# Mutating a minibinder against a UBP-type domain

The target is a UBP-type domain-containing protein from Actinomycetes.

Target sequence, possibly a single domain of the protein: MRDHSDHAGQAFTLRSMNGCPHAAELPTPEPSPRWETCPDCLESGQHPVQLRLCLSCGNVGCCDSSAGRHATKHAGDTGHQVMRSFQPGESWRWCYSCQSLV

Starting minibinder: HNFYFLLKLKELFEKFQILIERYLAKNGKPSISLFFETFSKLFDGYLSDEILDKIHELIKENWDDYDNGKIGVDDLFELVYDKMMELV

Folding the sequences together gives this model.
Amino acid sequence: MRDHSDHAGQAFTLRSMNGCPHAAELPTPEPSPRWETCPDCLESGQHPVQLRLCLSCGNVGCCDSSAGRHATKHAGDTGHQVMRSFQPGESWRWCYSCQSLV
Amino acid sequence: HNFYFLLKLKELFEKFQILIERYLAKNGKPSISLFFETFSKLFDGYLSDEILDKIHELIKENWDDYDNGKIGVDDLFELVYDKMMELV
Repeated sequence: MRDHSDHAGQAFTLRSMNGCPHAAELPTPEPSPRWETCPDCLESGQHPVQLRLCLSCGNVGCCDSSAGRHATKHAGDTGHQVMRSFQPGESWRWCYSCQSLV
Repeated sequence: HNFYFLLKLKELFEKFQILIERYLAKNGKPSISLFFETFSKLFDGYLSDEILDKIHELIKENWDDYDNGKIGVDDLFELVYDKMMELV
């Protein structure tokens, strides 16, 4: 819902991101991680800076600060839309098509 | 660079600011990786990897000052925006 007192001529904001259909349709419970680290980094001799978990299938890939950016590549290759941080104590999620934290 | 490209960059940067501000309001201070990754994902396909790497270095260079409270998040936004516009 557009939650604002501004009802006149307002440029569209990002408030529609709160209704991300891709996050709503994820498997419950979330998939088990397929790996403890990024296997693409291991294969190529790279070291992941941080890890991300694909919430559609459980793939584990390295983050965008890493040389390989394998989690982002996985999303492009598979069309899977939602990942979360796979770092201890972190739970933030990103949807690639909604281009938002969800 | 043409007008529509620059306009798109401004639009994406406003979205970046909104996402970070919402995160701050709900969760408190982001990690450096959340801050950079939100930027890099929004700008995927619009900025080269070389530019993204330079933005990443700028954020790293200023993160201690932000984390210590010497600068606020608006200062980081200004630094990142100005660097991006310098590099494109």

Every gain, loss or lack of change described here, like every structure, is a computational estimate rather than a measurement.

## 1. What does changing leucine 19 to asparagine do?

Predicted binding is improved, and this mutant becomes the running best. Leu19, in the binder's first helix, rests against the target's Trp94 and Ser100. Asn19 stays against Ser100 and hydrogen-bonds to the target backbone at Gln99 and Leu101. Elsewhere, binder Thr38 picks up contact with Trp94, while binder Lys15 loses its bond to the Gln99 backbone. An amide can both donate and accept hydrogen bonds, which probably suits this accessible stretch of backbone.

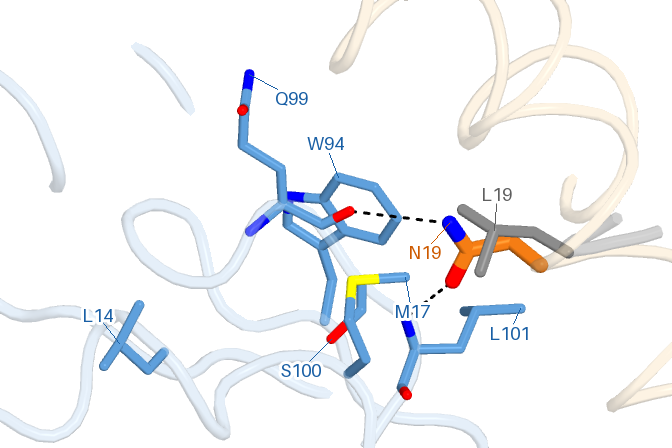
Leucine 19 (gray) to asparagine (orange), with target residues including Trp94, Gln99, Ser100 and Leu101 in blue. In every panel, a dashed line is a polar contact in that particular model; the description keeps to bonds found in a majority of the models.

## 2. Does serine 31 to threonine make a difference?

Predicted binding is essentially unchanged, so serine stays. From a binder loop, Ser31 only grazes the target's Glu90 and Trp92. Threonine, with its extra methyl group, makes fuller contact with Glu90, but that appears to add little.

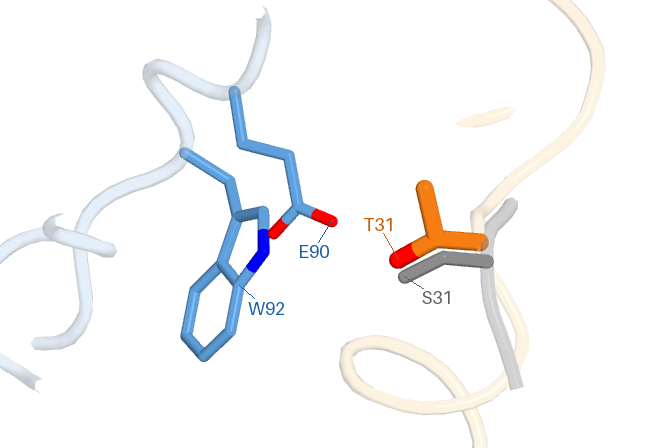
Serine 31 to threonine, beside target Glu90 and Trp92.

## 3. How does asparagine 19 to serine fare?

Predicted affinity falls, and Asn19 is kept. Serine is also polar, but it makes only glancing contact with target residues Gln99 to Leu101, apparently too short to reproduce asparagine's backbone hydrogen bonds. The salt bridge to the target's Arg69 also passes from binder Asp49 to Asp44.

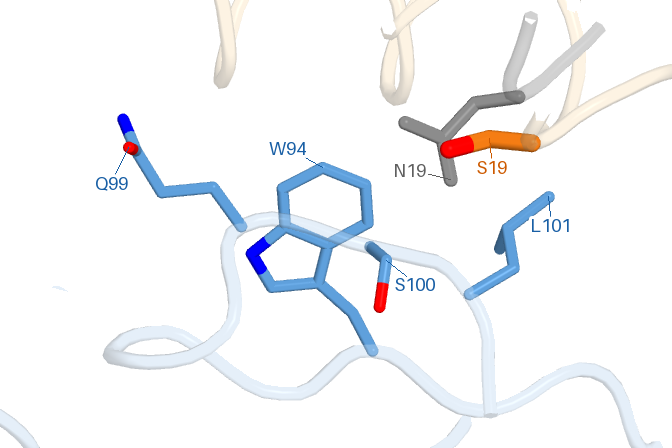
Asparagine 19 to serine, with target Trp94, Gln99, Ser100 and Leu101.

## 4. What comes of glutamate 37 to aspartate?

Predicted affinity holds about level, leaving the running best as it is. In the binder's second helix, Glu37 forms a salt bridge with target Arg52 and touches Trp92, but also lies against the target's like-charged Asp64. The shorter aspartate keeps Arg52 and Trp92 while withdrawing from Asp64, and binder Phe36 gains contact with target Ser65. Preserving the salt bridge seems to matter more than side-chain length.

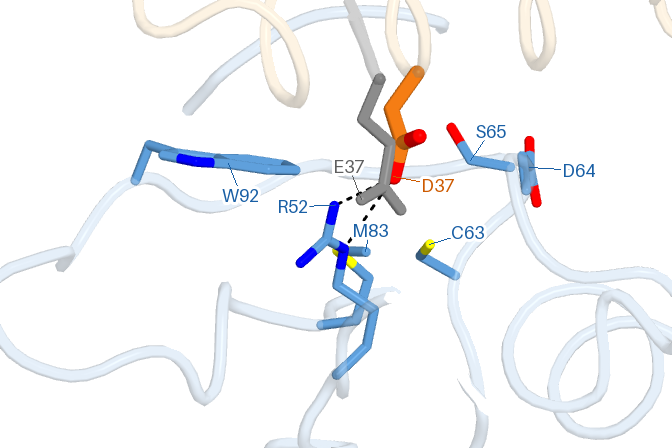
Glutamate 37 to aspartate, near target Arg52, Asp64, Ser65 and Trp92.

## 5. What about asparagine 19 to glutamine?

This mutation is predicted to weaken binding greatly, and it is dropped. The mutant cannot be placed reliably on the target, so its contacts are unknown. Glutamine carries the same amide one carbon farther out, which may spoil the hydrogen bonds to the backbone of target Gln99 and Leu101. Together with the serine result, this suggests that position 19 needs a precise reach.

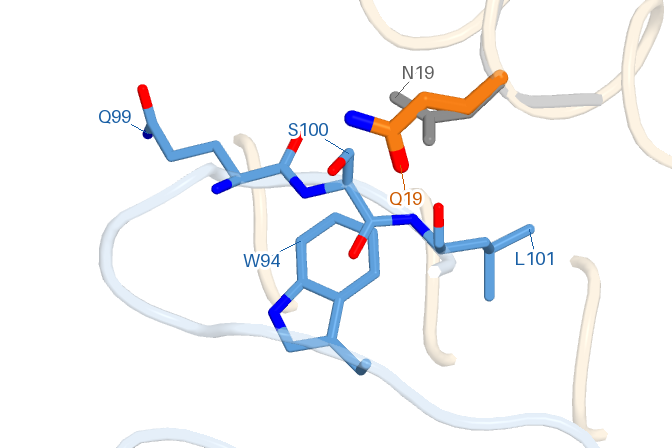
Asparagine 19 to glutamine, overlaid on the earlier design's pose beside target Trp94, Gln99, Ser100 and Leu101.

## 6. How does the binder respond to lysine 41 to asparagine?

Predicted binding is reduced, so the running best stands. Lys41, in the second helix, pairs its charge with target Asp64 and lays its long chain against Trp94 and Tyr96. Asparagine retains only the Trp94 contact. Either the lost salt bridge or the lost packing could be responsible.

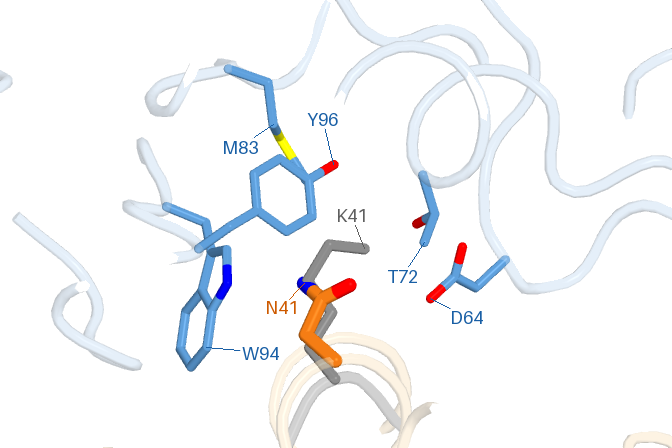
Lysine 41 to asparagine, among target Asp64, Met83, Trp94 and Tyr96.

## 7. What follows from serine 33 to leucine?

Predicted affinity falls sharply, and the mutation is discarded. Ser33, in the binder's second helix, hydrogen-bonds to target Gln50. Leucine cannot make that side-chain bond and may be too bulky for the spot, though the mutant yields no dependable model of the complex to confirm either idea.

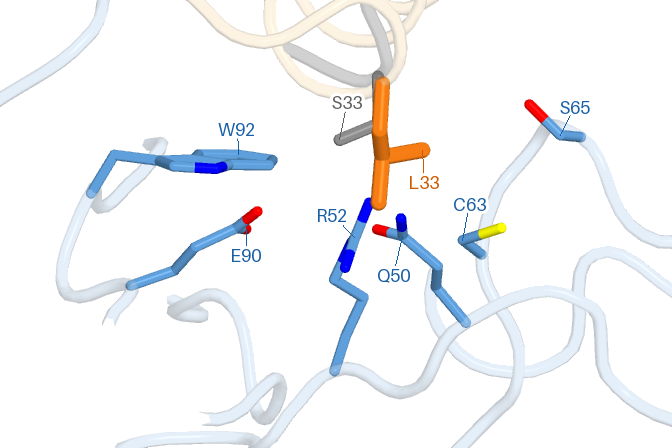
Serine 33 to leucine, superimposed on the earlier design's pose near target Gln50, Glu90 and Trp92.

## 8. Does phenylalanine 36 to tyrosine matter?

Predicted binding stays about the same, and Phe36 remains. This second-helix residue only brushes the target's Asp64 and Ser65. Tyrosine adds a hydroxyl and settles against Asp64 without evident benefit, as might be expected at the rim of an interface.

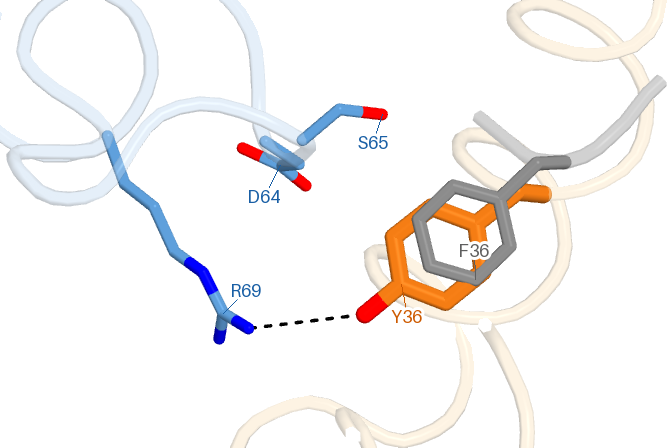
Phenylalanine 36 to tyrosine, with target Asp64, Ser65 and Arg69.

## 9. What is the effect of lysine 41 to proline?

Predicted affinity is far lower, and the mutant is set aside. No trustworthy bound arrangement emerges. Proline removes the side chain that reaches target Asp64, Trp94 and Tyr96, and it lacks the backbone NH that a helix relies on, so it plausibly distorts the binder's second helix as well.

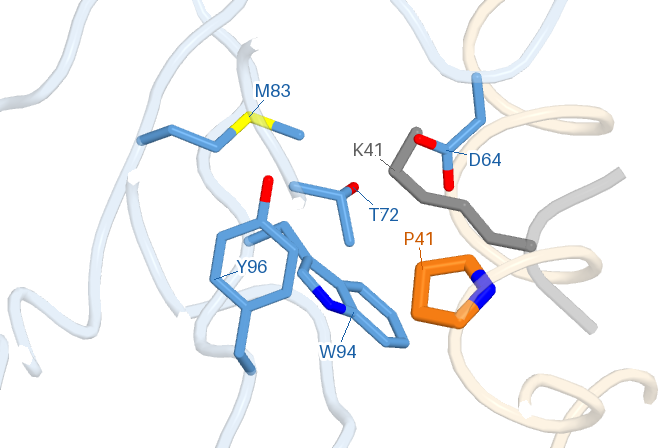
Lysine 41 to proline, alongside target Asp64, Met83, Trp94 and Tyr96.

## 10. What about lysine 41 to phenylalanine?

Predicted affinity rises, and Phe41 joins Asn19 in the running best. The salt bridge to target Asp64 disappears, but the ring nestles against Asp64, Met83, Trp92, Trp94 and Tyr96. This largely aromatic, hydrophobic patch seems to reward broad packing more than charge pairing, which would also fit the poor showing of asparagine here.

Other contacts shift too. The binder's Asn19, Arg22 and Phe36 now touch the target's Trp94, Met17 and Ser65, respectively. Binder Glu37 loses its Trp92 contact, and its charge no longer sits close to that of Asp64.

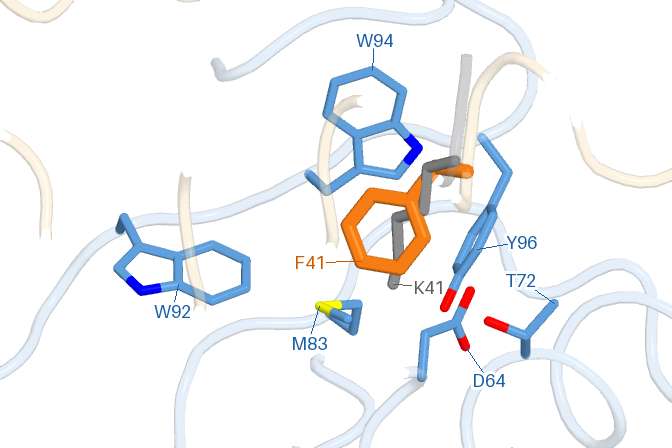
Lysine 41 to phenylalanine, among target Asp64, Met83, Trp92, Trp94 and Tyr96.

## 11. How does glutamate 37 to asparagine turn out?

Predicted binding is greatly reduced, so Glu37 stays. In the running best, it forms a salt bridge with target Arg52, hydrogen-bonds to Ser65 and lies against Cys63 and Asp64. Neutral asparagine offers just a hydrogen bond to Arg52 and contact with Trp92. Nearby, binder Ser40 loses its hydrogen bond to target Asp64. New contacts elsewhere, including a salt bridge from binder Asp44 to target Arg69, evidently do not compensate.

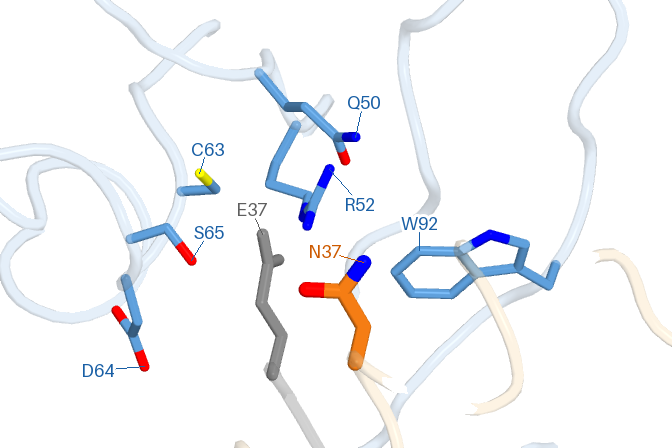
Glutamate 37 to asparagine, near target Arg52, Cys63, Asp64, Ser65 and Trp92.

## 12. What does leucine 42 to phenylalanine do?

The mutation is predicted to weaken binding substantially and is not kept. Both side chains reach from the second helix to the target's Trp94 and Gln99, so the cost seems to be indirect. Binder Lys15 and Asn19 lose their hydrogen bonds to Gln99, and Asn19 also parts from Trp94. The larger ring may be nudging the first helix away from its partners.

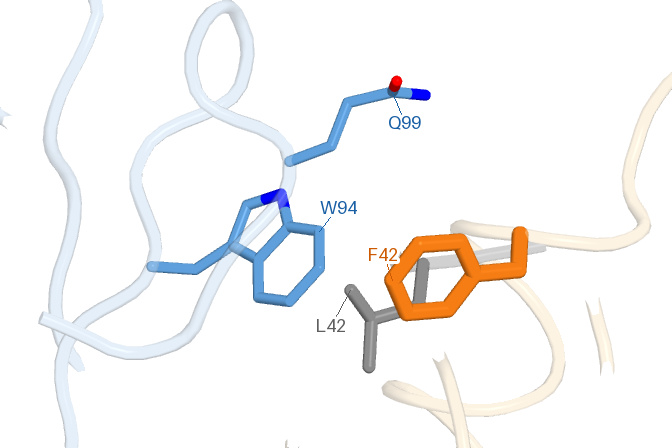
Leucine 42 to phenylalanine, beside target Trp94 and Gln99.

## 13. Does aspartate 49 to threonine make a difference?

Predicted binding is effectively unchanged, and the running best keeps Asp49. This third-helix residue forms a salt bridge with target Arg69, which threonine scarcely reaches. The bridge therefore looks dispensable, perhaps because water weakens charge pairs at the edge of an interface.

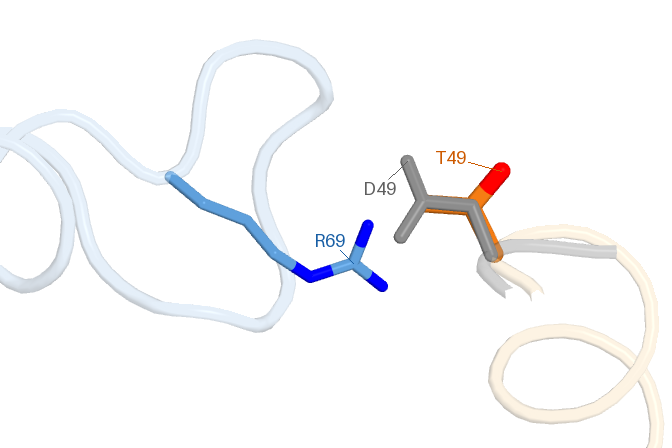
Aspartate 49 to threonine, with target Arg69.

## 14. What happens with glutamate 37 to glutamine?

Predicted affinity drops steeply, and Glu37 is retained. Glutamine has nearly the same shape but no charge. Like asparagine, it touches target Trp92 and replaces the Arg52 salt bridge with a hydrogen bond, while binder Ser40 again loses its bond to target Asp64. Both amides fare badly, whereas aspartate is tolerated in the earlier Lys41 design, so the negative charge is probably what counts.

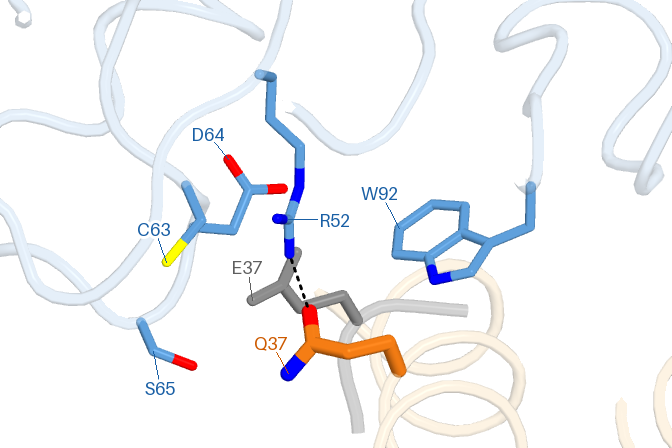
Glutamate 37 to glutamine, alongside target Arg52, Asp64, Ser65 and Trp92.

## 15. How does leucine 34 to alanine fare?

This mutation is predicted to strengthen binding, and the running best now carries Ala34 with Asn19 and Phe41. Leu34, in the second helix, contacts the target's Trp92 and Leu101, while alanine touches only Trp92. However, binder Tyr23 now reaches Trp92, and binder Ser33 trades its hydrogen bond with target Gln50 for bonds to Glu90 and Trp92. Although some packing is lost elsewhere, removing bulk may let these neighbors close in around the tryptophan.

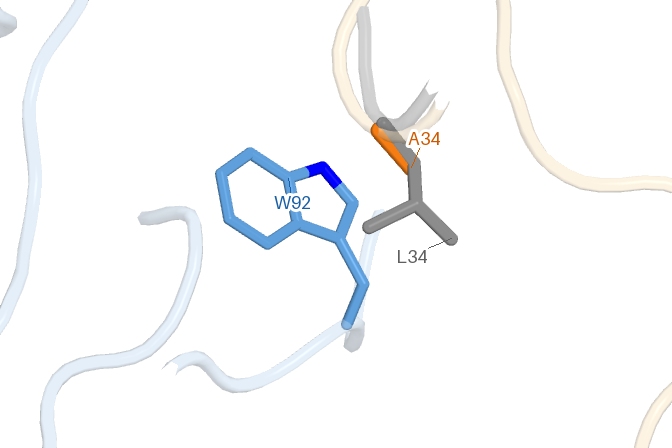
Leucine 34 to alanine beside target Trp92, with the old binder overlaid on the new pose.

## 16. What comes of alanine 34 to methionine?

Predicted affinity is lower, so alanine stays. Methionine keeps the contact with target Trp92 and regains Leu101, and binder Ser33 recovers its hydrogen bond to target Gln50. These added contacts do not explain the decline. Still, both leucine and methionine trail alanine, which suggests that space is tight here.

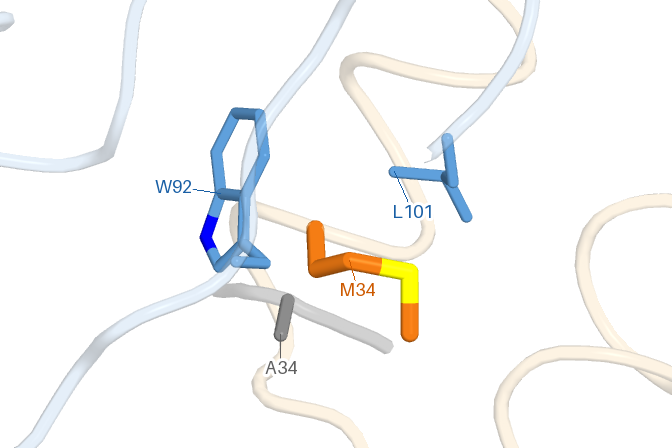
Alanine 34 to methionine, with target Trp92 and Leu101.

## 17. What is the effect of glutamate 11 to threonine?

There is no appreciable change in predicted binding, and the running best stands. Neither side chain makes lasting contact with the target from this first-helix position, which likely explains the indifference.

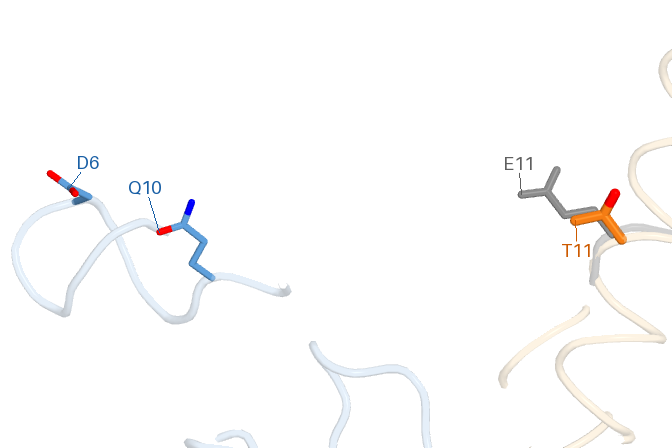
Glutamate 11 to threonine, shown with target Asp6 and Gln10.

## 18. Does phenylalanine 41 to isoleucine matter?

Predicted binding is sharply reduced, and Phe41 is kept. Isoleucine still touches the target's Asp64 and Trp94 but misses Met83 and Tyr96. The charges of binder Glu37 and Asp44 also end up near the like-charged Asp64, although Glu37 gains a hydrogen bond to its backbone. Being hydrophobic is apparently not enough: the patch seems to call for the reach and flat face of a ring.

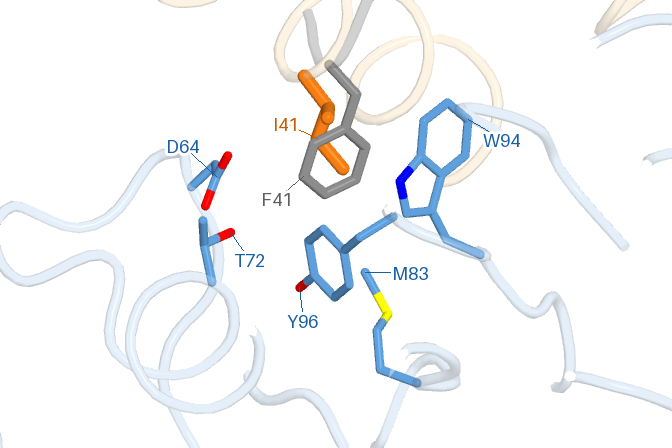
Phenylalanine 41 to isoleucine, among target Asp64, Met83, Trp94 and Tyr96.

## What this target wants from a binder

The best design overall is the mutant from step 15: HNFYFLLKLKELFEKFQINIERYLAKNGKPSISAFFETFSFLFDGYLSDEILDKIHELIKENWDDYDNGKIGVDDLFELVYDKMMELV

It combines leucine 19 to asparagine, leucine 34 to alanine and lysine 41 to phenylalanine. Its predicted binding is greatly improved over the starting design, and its interface is modelled with confidence.

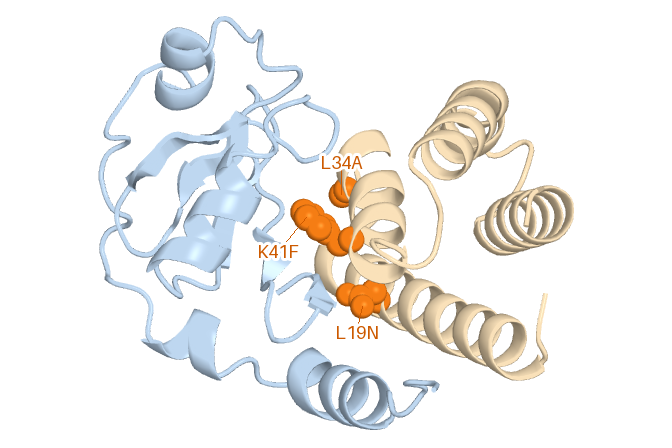
The final complex, with the target in pale blue, the binder in pale orange and the side chains that differ from the start as orange spheres.

The predictions favor an interface carried by the binder's first and second helices. At position 41, they favor an aromatic ring spanning the target's Met83, Trp94 and Tyr96, even at the price of a salt bridge. At position 37, they favor a negative charge facing target Arg52. At position 19, asparagine appears to have the reach needed to hydrogen-bond to the target backbone at Gln99 and Leu101.

Around these anchors, the predictions favor limited bulk. Binder Ser33 and Ala34 fit beside the target's Trp92, and leucine does much better than phenylalanine at position 42, next to target Trp94. Binder positions 11, 31, 36 and 49 look more forgiving, though each is tested with only one substitute.

The changes to avoid, by these estimates, are neutralizing position 37, shortening or lengthening the side chain at 19, enlarging 33, 34 or 42, and putting asparagine, isoleucine or proline at 41.